Designing a minibinder against peptide-methionine (R)-S-oxide reductase

How can a small helical protein fit a surface where aromatic rings and sulfur-containing side chains lie among charges and exposed backbone? Covering the greasy parts is generally favorable, but a polar group taken out of water needs a new partner. This is the problem posed by a site of strands and loops on our target, a peptide-methionine (R)-S-oxide reductase from Eumetazoa.

The target sequence is: MSSQQSDPGVVDKSQLEEAKKKLTPEQYHVTQEKGTERPFSGVYNKHSEPGTYRCVVCNDLLFESDSKFDSGCGWPAFSDVIDKSKVKLTTDSSHGMIRTEVTCNNCGAHLGHVFDDGPRPTGQRYCINSCSLNFEAKR

The starting binder, of 89 residues, is: MIKELLREVERFERNMKEYGKGLSPKIAEILKEIKKEIKELEGKDVNAKELRKLKKRFEKILKKYGSKTMAVNILAIAEKVIKEAEEEE

This is the structural model for those sequences.
């Protein structure tokens, strides 16, 4: 039994560069340039279908629909990441705000931000750009 | 300086809506209380000492709600305006 995982100790730069070439301009702006999609514009903002959400760049698993909730804030919100090791948290002082940036730990793509105003029991609100994610429906 | 403080808090609110992933109900309530405290001093000649008393009232509000994100941001805004007022005095 072997798992098909990315090797976190070795970054395959050629595969990553090919994935970046496939990004739309908006996906590139958000994931590679730390942009923010317009509020209420993202395809997953009101999305409630059961399934999983993967990084649009490297396809690593990040969030599950079970943790998704309607925050009313204009971006998809998750009360937890599927595993804490899947993301990296960094202080972000851009745009006159001090926030905690969330990036994909596998490839470094910018995903969004996390706040401490989320629902119990986690108290967390991972507020994630739709265009940083690909949804995979559960059947 | 009170008008400047209000403008800076309102700019932060707009930036949260545009770039900062919006205003949760908790954040919205904190901002409502912060702005209420500022507006009670609107039209008065407020010096740096009075601004520091106001900042302490902000600290009470922020502790009441327990939001680290809001505490970091609001108190930084207040401190910036206070330091500007101290330089003018």
């Amino acid at each position: 039994m072997s798992s098909q995982q990315s090797d976190p100790g070795v970054v395959d730069k050629s595969q990553l560069e090919e994935a970046k070439k496939k990004l739309t301009p908006e996906q590139y702006h958000v994931t590679q340039e730390k942009g923010t999609e317009r509020p209420f514009s993202g395809v997953y903002n009101k999305h409630s279908e059961p399934g999983t959400y993967r990084c649009v760049v490297c396809n690593d698993l990040l969030f599950e629909s079970d943790s998704k909730f309607d925050s009313g804030c204009g971006w998809p919100a998750f009360s937890d990441v599927i595993d804490k090791s899947k993301v990296k948290l960094t202080t972000d002082s851009s745009h006159g705000m001090i926030r905690t940036e969330v990036t994909c730990n596998n490839c470094g793509a910018h995903l969004g931000h996390v706040f401490d105003d989320g629902p119990r029991p986690t108290g967390q609100r991972y507020c994630i750009n739709s265009c940083s994610l690909n949804f995979e429906a559960k059947r | 300086m009170i008008k400047e403080l209000l403008r800076e808090v309102e700019r932060f609110e707009r930036n949260m809506k545009e770039y900062g992933k919006g205003l949760s109900p908790k954040i919205a309530e904190i901002l409502k209380e912060i702005k209420k405290e500022i507006k009670e001093l609107e039209g008065k000649d407020v010096n740096a000492k009075e601004l520091r008393k106001l900042k302490k009232r902000f600290e009470k509000i922020l502790k009441k709600y327990g939001s680290k994100t809001m505490a970091v941001n609001i108190l930084a805004i207040a401190e910036k305006v206070i330091k500007e007022a101290e330089e003018e005095e």

Every structure and binding effect described here is a computational prediction, not a measurement. Each trial makes replacements in the best binder so far, called the template.

Trial 1 combines M16S and N73L. According to the prediction, this variant binds the target far worse than the template. Binder Met16, in helix 1, and Asn73, in helix 4, both rest against target Met97, and Asn73 also touches target Ile98 and hydrogen-bonds to its backbone. The variant cannot be placed reliably. Serine offers less surface and leucine's side chain cannot hydrogen-bond, so either may be responsible.

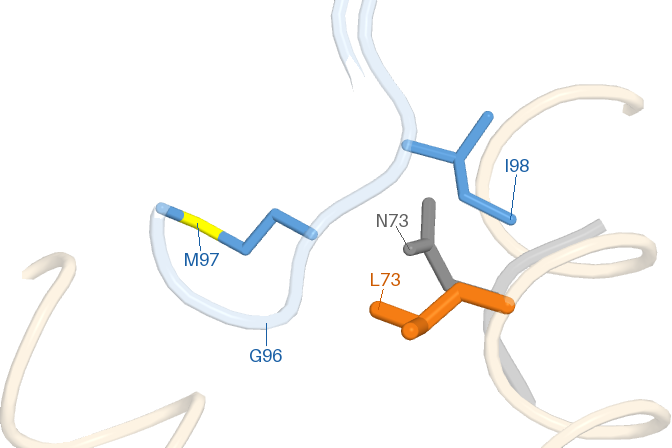
N73L laid onto the earlier design's pose, with the old side chain gray, the new one orange, and target Gly96, Met97 and Ile98 blue. Each close-up shows one of several predicted models, with close polar atoms joined by dashes; a bond that most other predictions lack is treated as absent in the text.

In trial 2, variant L23H is predicted to be roughly affinity-preserving. Leucine and histidine at this binder loop position both just graze target Cys73, while binder Lys21 trades contact with target Phe115 for Gly112. The template stays.

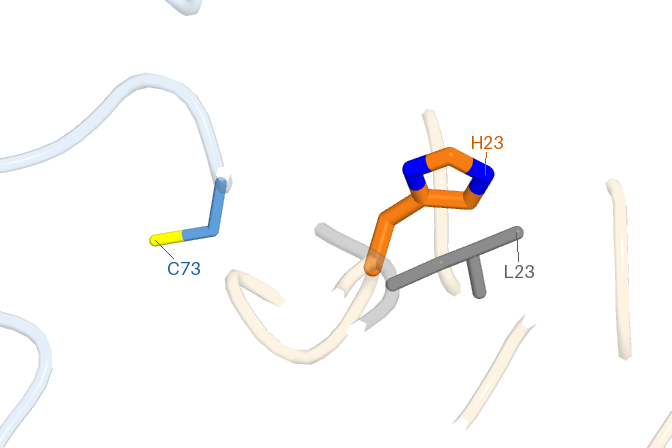
L23H beside target Cys73.

Trial 3 places E18N and L23F on the binder; computed affinity about matches the template's, and neither is kept. Glu18, in helix 1, has no steady partner, and asparagine only brushes target Pro39 and Trp75. Phenylalanine skims target Cys73 and Arg125. Both positions seem peripheral.

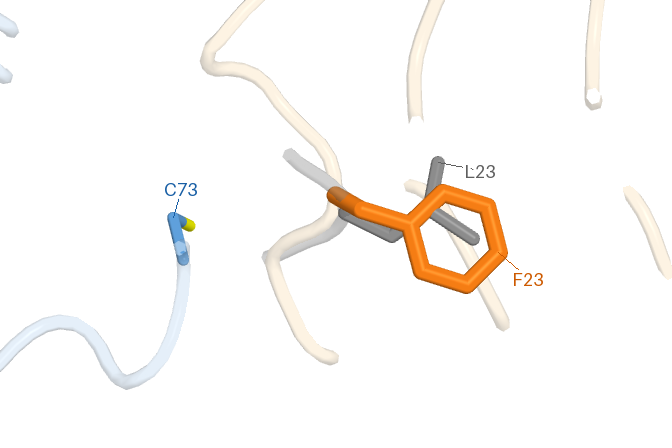
L23F beside target Cys73.

In trial 4, I27R yields a binder expected to grip the target less firmly than the template. Binder Ile27, in helix 2, lightly touches target Asp117 and Arg125, and the variant has no dependable pose. Arginine might pair with the aspartate or repel the target's arginine, so the contacts leave the cause open.

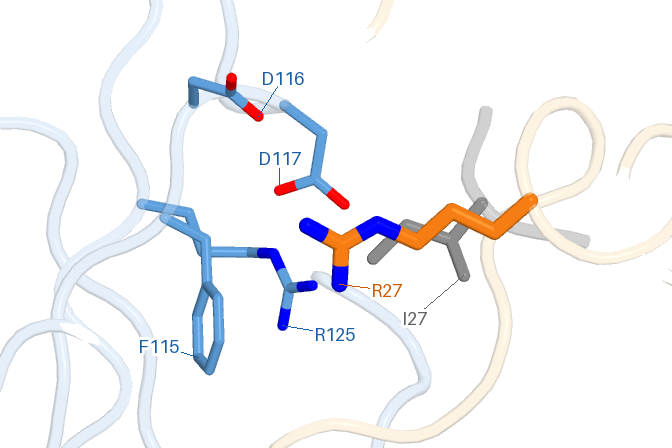
I27R with target Phe115, Asp116, Asp117 and Arg125.

Once K21M is introduced in trial 5, the predicted interaction strengthens. Lys21, in the binder loop, lies against target Thr36, Trp75, Phe115 and Cys127, with its positive charge close to target Arg99. Methionine keeps that packing and the backbone hydrogen bond to target Arg125, and also reaches target Gly112, His113, Ile128 and Asn129. A neutral chain of similar length probably relieves repulsion while suiting the greasy surroundings. This variant becomes the template.

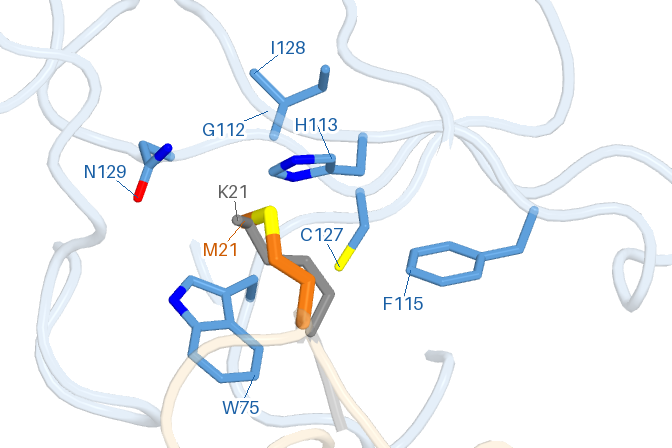
K21M among target Trp75, Gly112, His113, Phe115, Cys127, Ile128 and Asn129.

Trial 6 combines K17M and G20Q, and the prediction has this variant binding better than the template. Binder position 17, in helix 1, only grazes target Pro39 and Trp75 before and after. In the loop, Gly20 hardly meets the target, whereas glutamine lies against target Trp75 and Cys127 and hydrogen-bonds to His113 and the Cys127 backbone. Its own backbone bonds to target Arg99. Binder Met16 and Met21 give up some packing. The contacts point to glutamine, although this trial cannot separate the replacements. Both enter the template.

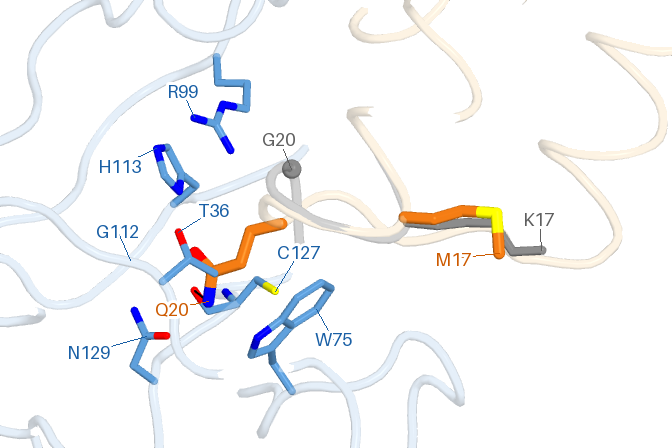
G20Q and K17M with target Thr36, Trp75, Arg99, His113, Cys127 and Asn129.

In trial 7, variant Q20P is predicted to be affinity-lowering. Proline sits against target Thr36, Trp75, Phe115 and Cys127 and keeps the backbone bond to Arg99. However, the hydrogen bonds to target His113 and Cys127 disappear, as does the one from binder Tyr19 to target Arg99. Added packing apparently does not repay these losses.

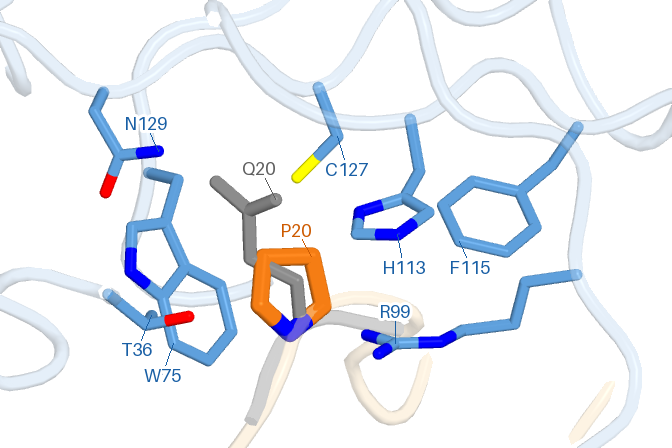
Q20P with target Thr36, Trp75, Arg99, His113, Phe115 and Cys127.

Trial 8 puts Q20V and G22M in the binder loop; computed affinity falls far below the template's. Valine makes only glancing contacts and none of glutamine's hydrogen bonds. Methionine settles against target Cys73, Trp75 and Cys127, where glycine made little contact, while binder Thr69 leaves target Phe115. Lost hydrogen bonds and the loss of glycine's flexibility could both contribute.

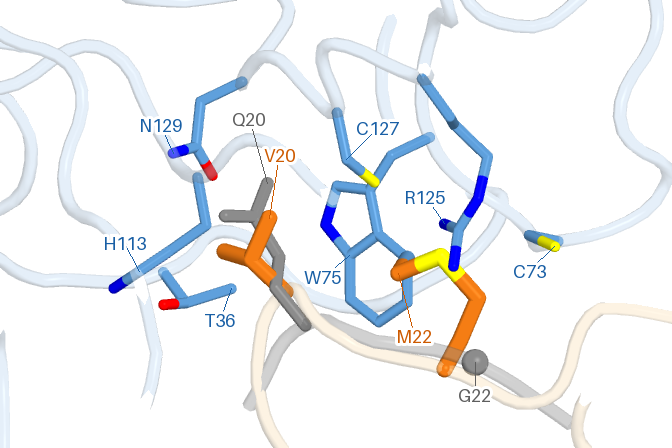
Q20V and G22M with target Cys73, Trp75, His113, Arg125 and Cys127.

In trial 9, F12L with N73F yields a binder predicted to grip far less firmly than the template. Binder Phe12, in helix 1, covers target Met97, and binder Asn73 bonds to the backbone of target Ile98. No reliable pose emerges for the variant. As in trial 1, a nonpolar group replaces the amide, but a second replacement again prevents assigning the blame.

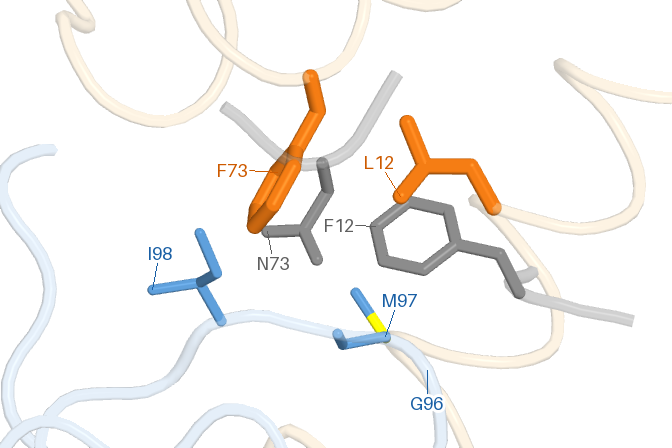
N73F and F12L with target Gly96, Met97 and Ile98.

Once N15T and Q20M are introduced in trial 10, the modelled interaction weakens. In helix 1, threonine retains Asn15's contact with target Met97 but loses its hydrogen bond to the backbone of target His95. Methionine fits against target Thr36, Trp75, His113, Cys127 and Asn129 without glutamine's hydrogen bonds. Each replacement thus keeps packing and sacrifices polar pairing, a plausible source of the decline.

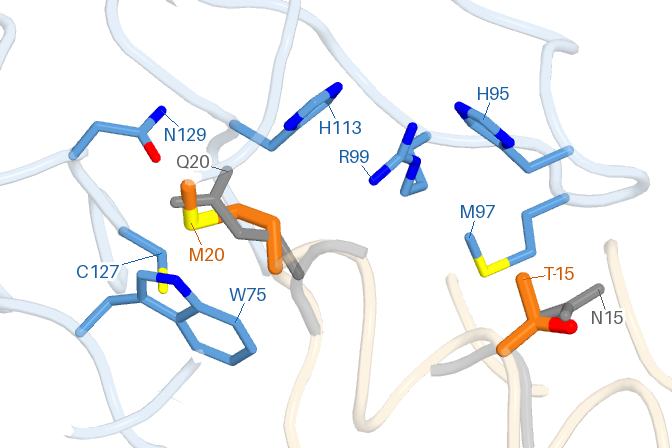
Q20M and N15T with target Trp75, His95, Met97, His113, Cys127 and Asn129.

Trial 11 combines Y19D and Q20I. According to the prediction, the variant binds far worse than the template. Binder Tyr19, in the loop, leans on target His95 and bonds through its backbone to target Arg99; aspartate merely brushes target Thr36. Isoleucine loses glutamine's bonds and lies against target His95, Met97 and Arg99. Binder Lys26 and Ile27 now meet target Asp117, suggesting a shifted fit.

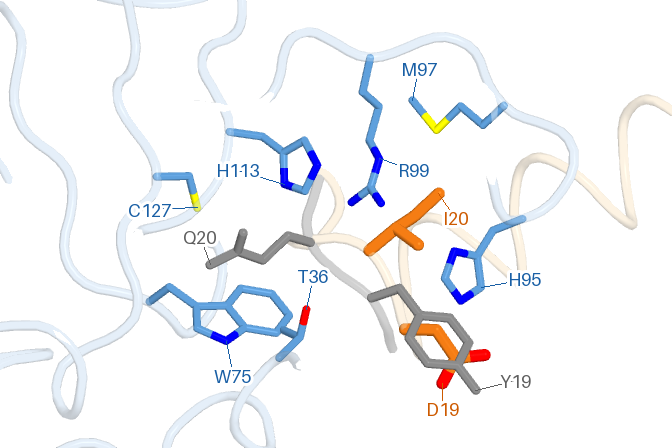
Q20I and Y19D with target Thr36, Trp75, His95, Met97, Arg99, His113 and Cys127.

In trial 12, the variant with M16F and K68E is predicted to be strongly affinity-lowering. Phenylalanine presses on target Met97 and Phe115, where Met16 made only light contact with the target. Glutamate, in helix 4, keeps Lys68's backbone bond to target Asp116. Binder Tyr19 and Gln20 both lose their backbone bonds to target Arg99. The ring may displace the loop, or the new negative charge may disfavor the target's nearby aspartates.

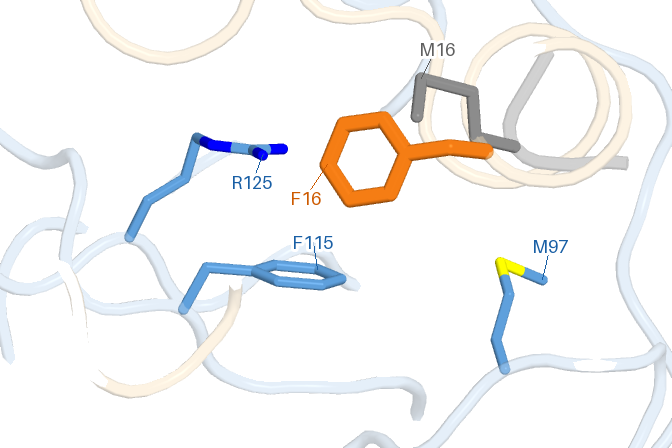
M16F with target Met97, Phe115 and Arg125.

Trial 13 places Q20I alone on the binder; computed affinity drops sharply relative to the template. Isoleucine meets target Met97, Arg99 and Phe115 and makes none of glutamine's hydrogen bonds, and binder Met21 loses its backbone bond to target Arg125. This branched, nonpolar residue seems to unseat the loop. It is enough for a large loss without the Y19D of trial 11.

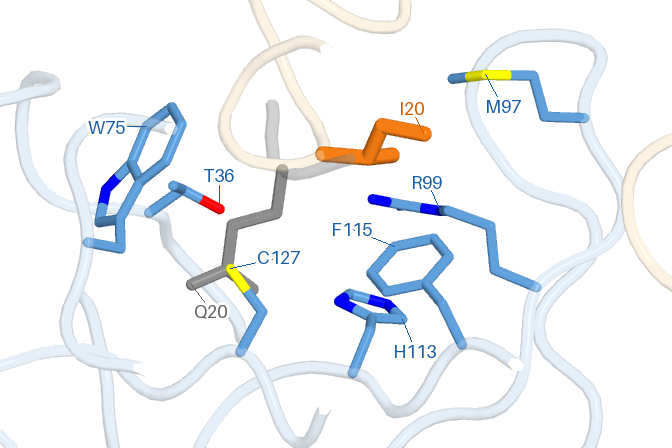
Q20I with target Trp75, Met97, Arg99, His113, Phe115 and Cys127.

In trial 14, S67Y yields a binder expected to hold the target much less firmly than the template. Binder Ser67, in the loop before helix 4, sits lightly beside target Asp116, while tyrosine rests on target Asp117. Elsewhere, binder Gln20 loses its bonds to target Arg99 and His113 and its packing against Cys127. Bulk at one spot may therefore disturb the fit at another.

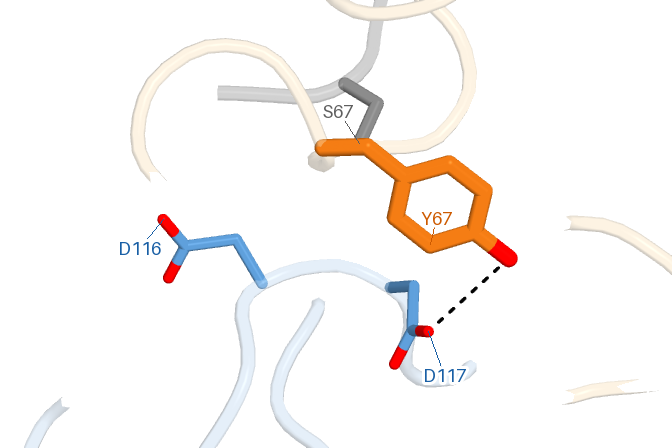
S67Y beside target Asp116 and Asp117.

Once M21Y is introduced in trial 15, the predicted interaction strengthens. In this comparison, binder Met21 contacts target Phe115 and bonds through its backbone to target Arg125. Tyrosine preserves both and adds contact with target Met97. Its broad, uncharged ring plausibly suits these aromatic and sulfur-containing neighbors. This variant becomes the template.

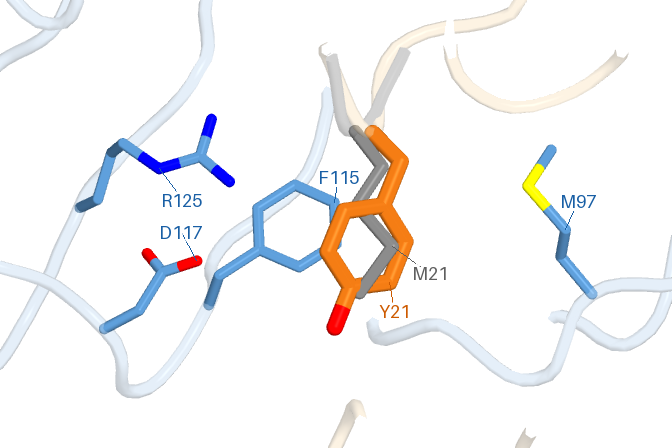
M21Y with target Met97, Phe115, Asp117 and Arg125.

In trial 16, variant Q20V is predicted to be affinity-lowering. Valine touches target Trp75, His113 and Cys127 and keeps the backbone bond to Arg99, which binder Tyr21 now also contacts. It cannot reproduce glutamine's hydrogen bonds to target His113, Asn129 and the Cys127 backbone, which again suggests that the amide matters.

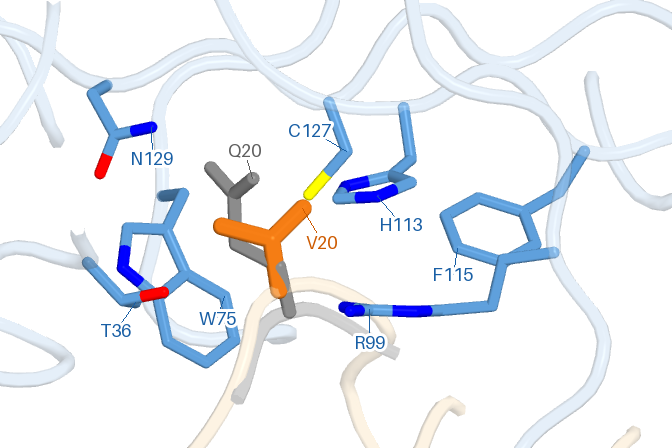
Q20V with target Trp75, Arg99, His113, Cys127 and Asn129.

The best design overall comes from trial 15 and differs from the start by K17M, G20Q and K21Y. It is predicted to bind far better than the starting binder, with a confidently modelled interface.

Its sequence is: MIKELLREVERFERNMMEYQYGLSPKIAEILKEIKKEIKELEGKDVNAKELRKLKKRFEKILKKYGSKTMAVNILAIAEKVIKEAEEEE

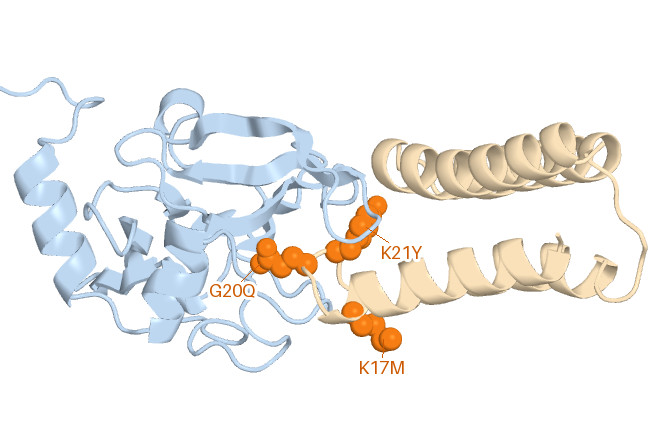
The whole final complex, with the target pale blue, the binder pale orange, and side chains that differ from the start as orange spheres.

The predictions favor an interface centered on binder loop positions 19 to 21, whose backbone bonds to target Arg99 and Arg125, with Tyr19 resting on target His95. At position 20 they favor glutamine, which packs beside target Trp75 and Cys127 while hydrogen-bonding to His113, Asn129 and the Cys127 backbone. At position 21 they favor a large neutral side chain, preferably tyrosine, against target Met97 and Phe115.

Around this loop, the favored design keeps binder Phe12 and Asn15 on target Met97, binder Val72 and Asn73 on target Ile98, and those asparagines bonded to target backbone. Binder positions 67 to 69 bond to target Asp116, and binder Tyr65 to target Asp117. Binder positions 18 and 23 tolerate the replacements tried. The predictions disfavor nonpolar residues at binder position 20, positive charge at 21, arginine at 27 and a bulky ring at 67. Less certainly, since those replacements came in pairs, they also disfavor removing the amides at 15 and 73.